# Substitutions in a nanobody against acetylglutamate kinase

The target is bacterial acetylglutamate kinase: MHAPAPIRRLVEKALHIRRLTPEIENEINYELTRLGYISDVDYEALELLMSEMDAGRIKLVPNL

The starting nanobody, numbered sequentially like the target, is: EVQLLESGGGEVQPGGSLRLSCAASGFTFRISYMSWYRQAPGKQREWVSVIGLFGTADYAESVKGRFTISRDNAKNTLYLQMSSLRAEDTAVYYCAKLYPGITSGREEDVDYWGQGTLVTVKP

In silico complex, binder last:
């Protein structure tokens, strides 16, 4: 099972495009629900994403 | 140590409004799923609302359109704005930190509970 990488990859995608899209958000929520825990690597990635959103450097894109 | 300290409860007339606050400490608030539950006398504790990491919220049908959950990550504080209050909203309201992921609104999703704050809506 190599699916555990998706959260880090999803966060990296959001950081790169400067946007948290509904698709990325849904995939992150799906993986967190499936795993039921956060690995240290994924924790750091999520914390960075949230910090960038708090600072306004990443925008939450609403559903269209 | 995880702490969740609710405030803002009190007595209010029907149709009134209250804003509950939950001050959080001892964990990384901004990456935690947060929720409100309530327990009326003699009843099971029931889910009221949840807010995700990114601010997306959901509500129990009984409060939809009347209650608004929000979070302030800079202040580590969760809020519940309650309006159009009714007698059936009388309960102890609990702030809850959840395990990661989307919750089904069940108590087993809750990692830590607050102490609760009483809201009384007069008949």
């Amino acid at each position: 099972m190599h699916a555990p990488a998706p959260i880090r990859r999803l966060v990296e995608k959001a950081l790169h495009i400067r946007r948290l899209t509904p698709e990325i958000e849904n995939e992150i929520n799906y993986e967190l629900t499936r795993l039921g825990y956060i690995s240290d690597v994924d924790y750091e990635a999520l914390e960075l994403l949230m910090s960038e959103m708090d600072a306004g450097r990443i925008k939450l894109v609403p559903n269209l | 140590e995880v702490q969740l300290l609710e405030s803002g409860g009190g007595e209010v007339q029907p149709g009134g409004s209250l804003r509950l606050s939950c001050a959080a400490s001892g964990f990384t608030f901004r990456i935690s799923y947060m929720s409100w539950y309530r327990q009326a006398p003699g009843k099971q504790r029931e889910w009221v609302s949840v807010i995700g990491l990114f601010g997306t919220a959901d509500y129990a049908e009984s409060v939809k359109g009347r209650f608004t959950i929000s979070r302030d990550n800079a202040k580590n504080t969760l809020y519940l704005q309650m309006s159009s209050l009714r007698a059936e909203d009388t309960a102890v309201y609990y702030c809850a930190k959840l395990y990661p992921g989307i919750t089904s609104g069940r108590e087993e999703d809750v990692d830590y509970w607050g102490q609760g704050t009483l809201v009384t809506v007069k008949p």

All structures and binding outcomes here are computed predictions, not measurements.

## T28W and P100I

Q: The starting design is the reference, the best so far. Its Thr28 rests against target Tyr43, and its Pro100 against target Ile38. Would a T28W, P100I variant lose grip?

A: Yes, its predicted grip loosens, and no reliable pose emerges. Tryptophan may fit poorly, or the binder's CDR3 loop may need proline's rigidity.

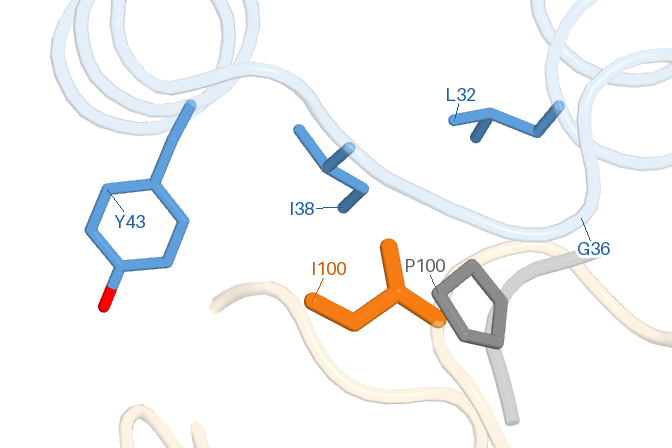
P100I overlaid on the reference pose, with the old side chain gray, the new one orange, and target Leu32, Gly36, Ile38 and Tyr43 blue. Dashes in these pictures mark polar contacts in a single prediction; a bond that most other predictions lack is treated as absent in the text.

## R30F and Y33I

Q: Binder Arg30 forms a salt bridge with target Glu47 and touches Met50. Binder Tyr33 hydrogen-bonds to target Asn29 and contacts Leu32. What is the net effect of R30F with Y33I?

A: A net loss in predicted binding. The variant cannot be placed with confidence, perhaps because neither hydrophobic replacement can supply the original polar interaction.

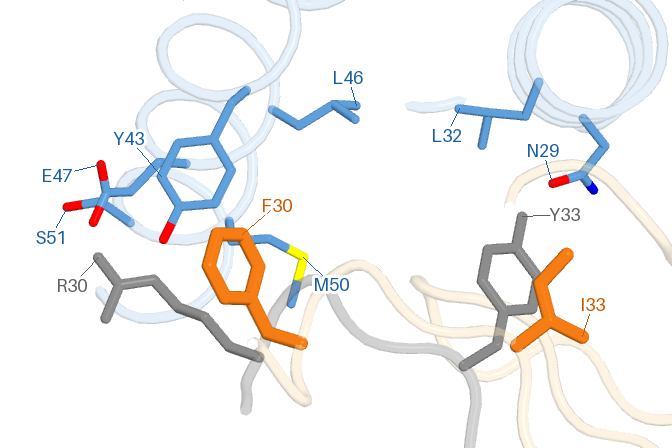
R30F and Y33I among target Asn29, Leu32, Glu47 and Met50.

## T28I and L53K

Q: Binder Thr28 contacts target Tyr43, while binder Leu53 only grazes target Leu32 and Met50. Is there any binding benefit from T28I with L53K?

A: None, the pair is a predicted liability. The pose is uncertain, but lysine would plausibly bring an unpartnered charge into hydrophobic surroundings.

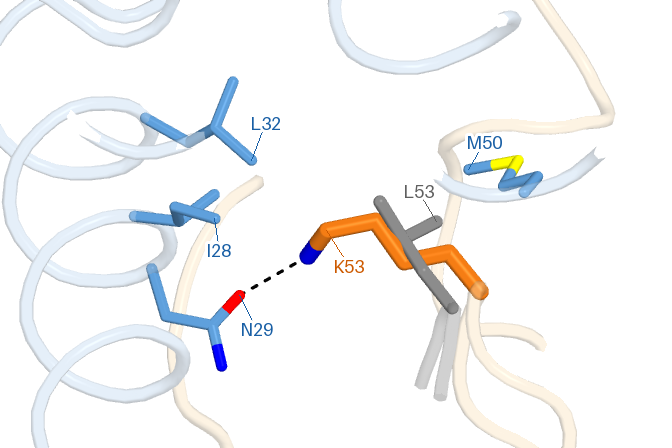
L53K beside target Ile28, Asn29, Leu32 and Met50.

## T28M and F54Y

Q: Binder Thr28 meets target Tyr43, and binder Phe54 nestles among target Leu20, Glu25, Ile28, Leu49, Met50 and Met53. Would T28M with F54Y weaken the hold?

A: Yes, the modelled hold weakens, with no dependable pose. Burying tyrosine's hydroxyl in this largely nonpolar pocket may be costly, though T28M could also contribute.

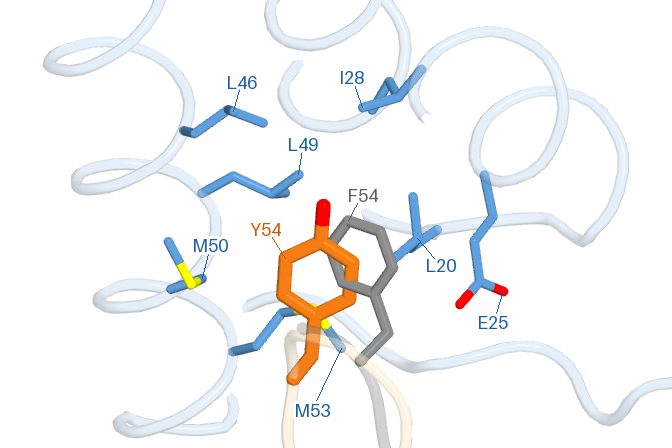
F54Y among target Leu20, Glu25, Ile28, Leu49, Met50 and Met53.

## T56A and G101A

Q: Binder Thr56 hydrogen-bonds to target Glu25, and binder Gly101 brushes target Leu32 and Thr33. What is the net effect of T56A with G101A?

A: A net loss in computed binding, with the placement unresolved. Alanine lacks threonine's hydrogen-bonding hydroxyl, and in place of glycine it may restrict the loop's backbone.

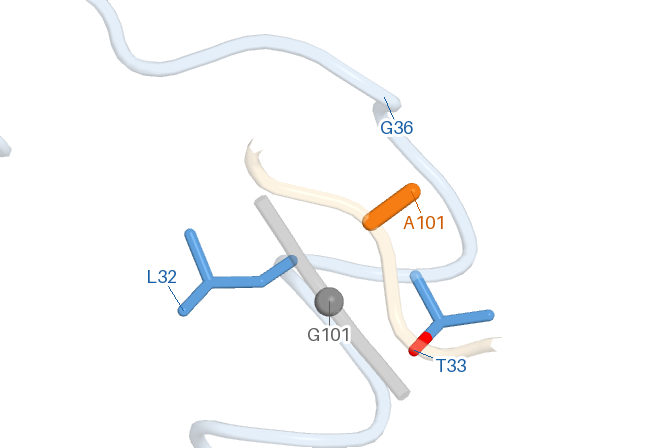
G101A overlaid on the reference pose near target Leu32, Thr33 and Gly36.

## Y33F and T56V

Q: The binder's Tyr33 and Thr56 hydrogen-bond to the target's Asn29 and Glu25, respectively. Does binding benefit from Y33F with T56V?

A: No, it is predicted to suffer, and no clear pose results. Both substitutions roughly preserve shape while removing a hydroxyl, suggesting that at least one of those hydrogen bonds matters.

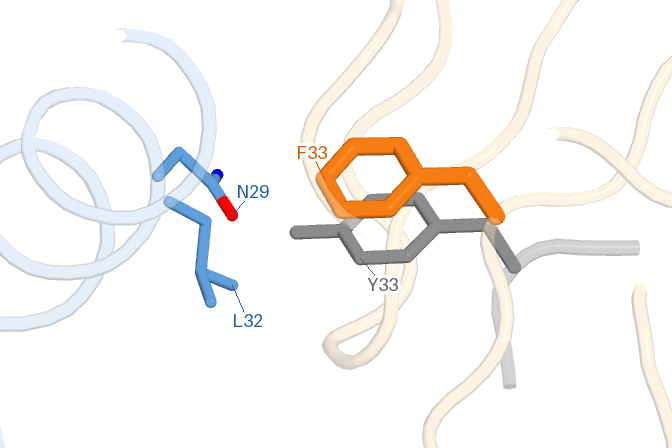
Y33F beside target Asn29 and Leu32.

## R30H and I102S

Q: Binder Arg30 pairs with target Glu47. Binder Ile102 touches target Asn29 and makes a backbone hydrogen bond to target Thr33. Would an R30H, I102S variant lose grip?

A: Yes, its expected grip loosens, and its position is uncertain. Histidine, shorter and mostly neutral, probably replaces arginine poorly, while serine offers less packing surface than isoleucine.

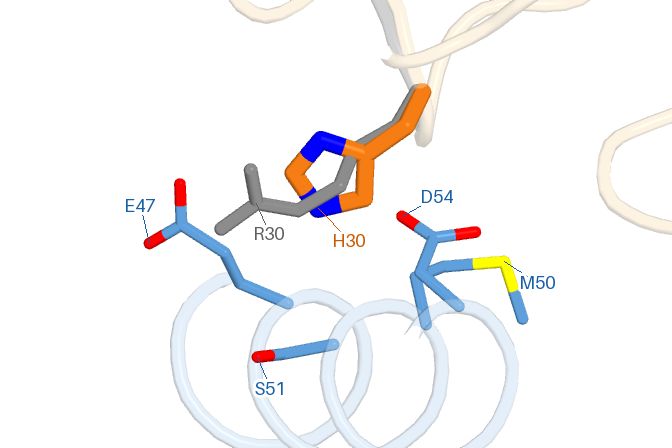
R30H overlaid on the reference pose near target Glu47, Met50, Ser51 and Asp54.

## I31F and F54K

Q: Binder Ile31 lies against target Tyr43 and Met50, and binder Phe54 fills the hydrophobic pocket. What is the net effect of I31F with F54K?

A: Predicted binding falls, leaving no trustworthy pose. Burying lysine's charge is a likely penalty, and the larger ring at binder position 31 may crowd its neighbours.

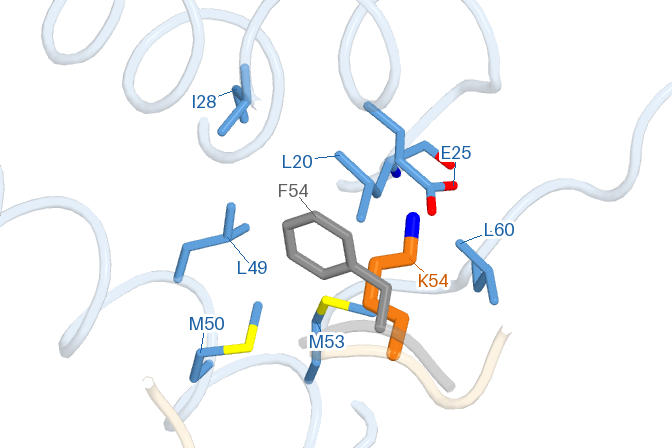
F54K overlaid on the reference pose among target Leu20, Glu25, Ile28 and Met53.

## T28Y and I102S

Q: Binder Thr28 touches target Tyr43, and binder Ile102 meets target Asn29 and Thr33. Is there any benefit from T28Y with I102S?

A: None, this is a modelled liability without a settled pose. Both steps containing I102S lose ground, which casts suspicion on serine without isolating it.

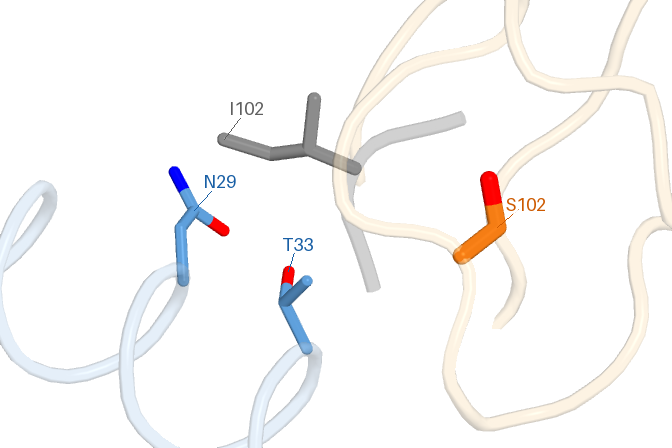
I102S overlaid on the reference pose beside target Asn29 and Thr33.

## G101N and I102F

Q: Binder Gly101 skims target Leu32 and Thr33, while binder Ile102 contacts target Asn29 and Thr33. Would G101N with I102F loosen the grip?

A: Yes, a looser grip is predicted, with no convincing pose. Two adjacent, bulkier residues may disturb how CDR3 meets the target helix. The starting design remains the reference.

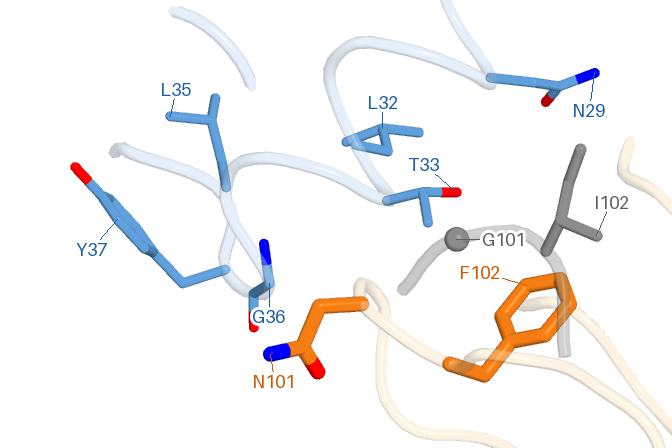
G101N and I102F overlaid on the reference pose near target Asn29, Leu32 and Thr33.

## T28R and S104T

Q: Binder Thr28 rests on target Tyr43, while binder Ser104 has no consistent target contact. What is the net effect of T28R with S104T?

A: A large net gain in predicted binding, and this variant becomes the reference. Binder Arg28 keeps the Tyr43 contact, and Thr104 still lacks a steady partner. Elsewhere, binder Arg30 gains a salt bridge to target Asp54, binder Leu53 reaches target Leu46, and the backbone hydrogen bond to target Thr33 shifts from binder Ile102 to Gly101. Arginine may suit the acidic surroundings of Tyr43, but the two substitutions' contributions cannot be separated.

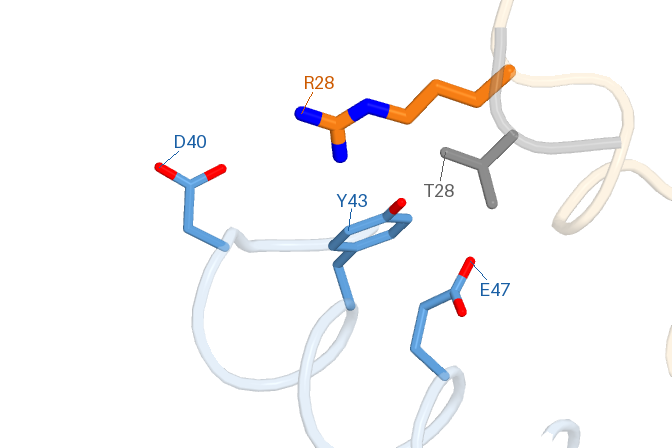
T28R beside target Asp40, Tyr43 and Glu47.

## R30L and F54R

Q: Binder Arg30 now bridges to target Glu47 and Asp54, and binder Phe54 occupies the pocket. Is there any benefit from R30L with F54R?

A: None, they are a severe predicted liability, and the pose is undetermined. Leucine cannot form salt bridges, and arginine probably suits the nonpolar pocket poorly.

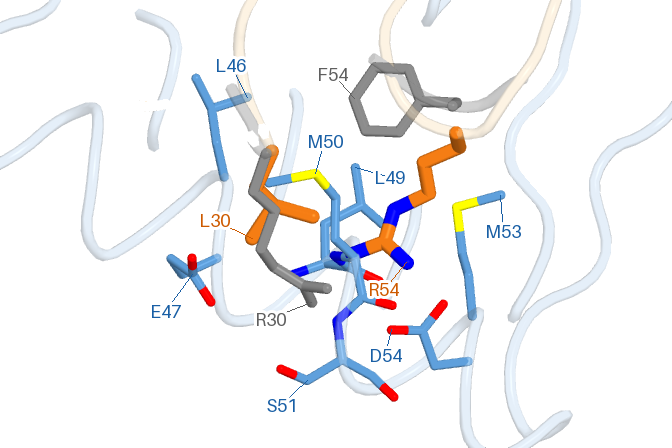
R30L and F54R overlaid on the reference pose near target Glu47, Met50, Met53 and Asp54.

## Y33V and F54R

Q: Binder Tyr33 engages target Asn29 and Leu32, and binder Phe54 sits in the pocket. Would a Y33V, F54R variant lose grip?

A: Yes, its computed grip loosens sharply, with no reliable placement. Valine cannot make tyrosine's hydrogen bond. Every replacement of Phe54 also accompanies a loss, suggesting that the pocket prefers a plain aromatic ring.

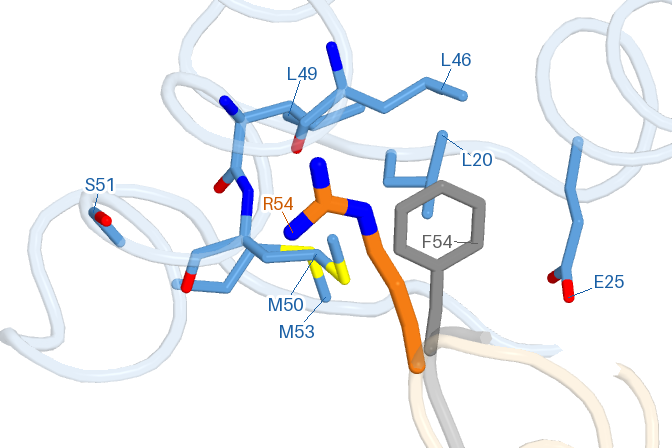
F54R overlaid on the reference pose among target Leu20, Glu25, Leu49 and Met53.

## L53M and I102R

Q: In the reference, binder Leu53 contacts target Leu46, and binder Ile102 only grazes target Thr33. What is the net effect of L53M with I102R?

A: A net gain in modelled binding, so both join the reference. Binder Met53 reaches target Met50 as well as Leu46, and binder Arg102 settles against target Thr33. Flexible methionine may fit the hydrophobic patch better, and arginine's long chain may add useful packing.

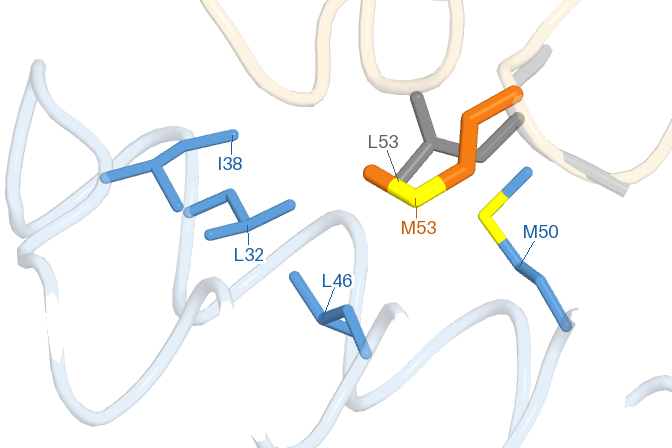
L53M among target Leu32, Ile38, Leu46 and Met50.

## T56D and Y99F

Q: Binder Thr56 hydrogen-bonds to target Glu25, while binder Tyr99 makes no lasting target contact. Does binding benefit from T56D with Y99F?

A: No, it is predicted to suffer greatly. Binder Asp56 puts a negative charge beside target Glu25 in place of the hydrogen bond. Repulsion probably outweighs a new contact between binder Pro100 and target Leu32, although Y99F may contribute.

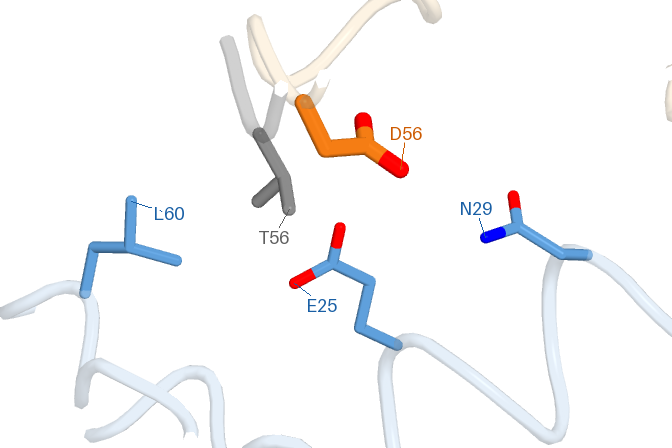
T56D beside target Glu25, Asn29 and Leu60.

## G101Y and T103R

Q: Binder Gly101 makes a backbone hydrogen bond to target Thr33, and binder Thr103 brushes target Asn29. Would G101Y with T103R weaken the hold?

A: Yes, the predicted hold is far weaker. Binder Tyr101 touches target Leu32 and Thr33 without that bond, and binder Arg103 merely skims target Glu25, Asn26 and Asn29. The binder's Arg30, Tyr33 and Pro100 lose packing against target Glu47, Leu32 and Gly36, respectively, suggesting that the added bulk unseats the interface.

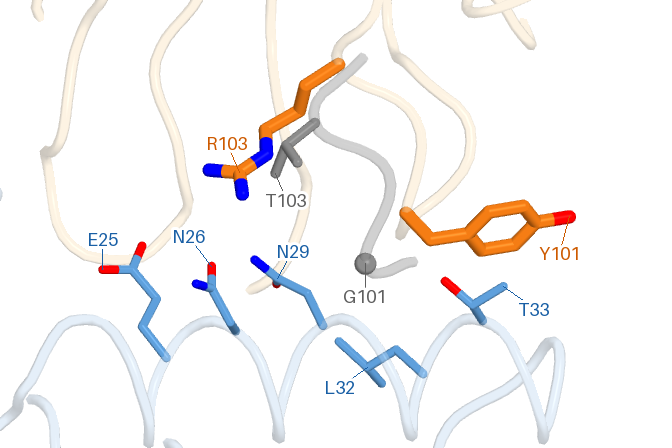
G101Y and T103R near target Glu25, Asn26, Asn29, Leu32 and Thr33.

## R28K and G101E

Q: Binder Arg28 now forms a salt bridge with target Asp40 besides touching Tyr43, and binder Gly101 bonds to target Thr33. What is the net effect of R28K with G101E?

A: A large net loss in predicted binding, with no dependable pose. Lysine keeps the charge, so losing glycine seems the likelier cause, though arginine's shape may also matter.

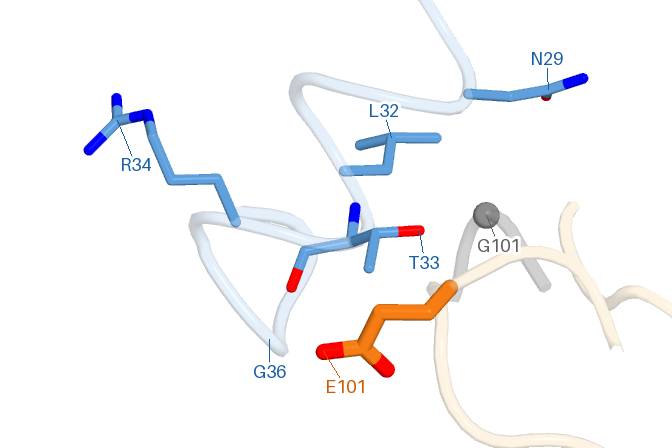
G101E overlaid on the reference pose near target Leu32, Thr33 and Arg34.

## The design with T28R, L53M, I102R and S104T

The best design carries these four substitutions and is predicted to bind far better than the start, with a confidently modelled interface: EVQLLESGGGEVQPGGSLRLSCAASGFRFRISYMSWYRQAPGKQREWVSVIGMFGTADYAESVKGRFTISRDNAKNTLYLQMSSLRAEDTAVYYCAKLYPGRTTGREEDVDYWGQGTLVTVKP

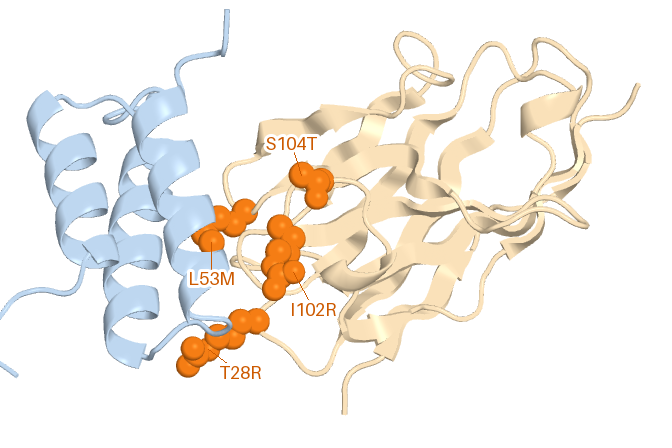
The whole final complex, with the target pale blue, the binder pale orange and the substituted side chains as orange spheres.

## What this target wants

Because every step pairs two substitutions, preferences at single positions are inferences. In the binder's CDR1, the predictions favor arginines at 28 and 30, facing target Asp40, Glu47 and Asp54. They also favor keeping hydrophobic Ile31 against target Ile38, Tyr43 and Met50, and Tyr33 for its hydrogen bond to target Asn29.

In CDR2, they favor flexible, nonpolar Met53, the Phe54 ring in the hydrophobic pocket, and Thr56 as a neutral partner for target Glu25. In CDR3, they favor Pro100 against target Gly36, Tyr37 and Ile38, with tiny Gly101 and long Arg102 meeting target Thr33.

The predictions argue against putting charged or polar groups in the pocket, placing an acid beside target Glu25, stripping the binder's salt bridges or hydrogen-bonding hydroxyls, and adding a side chain at binder position 101.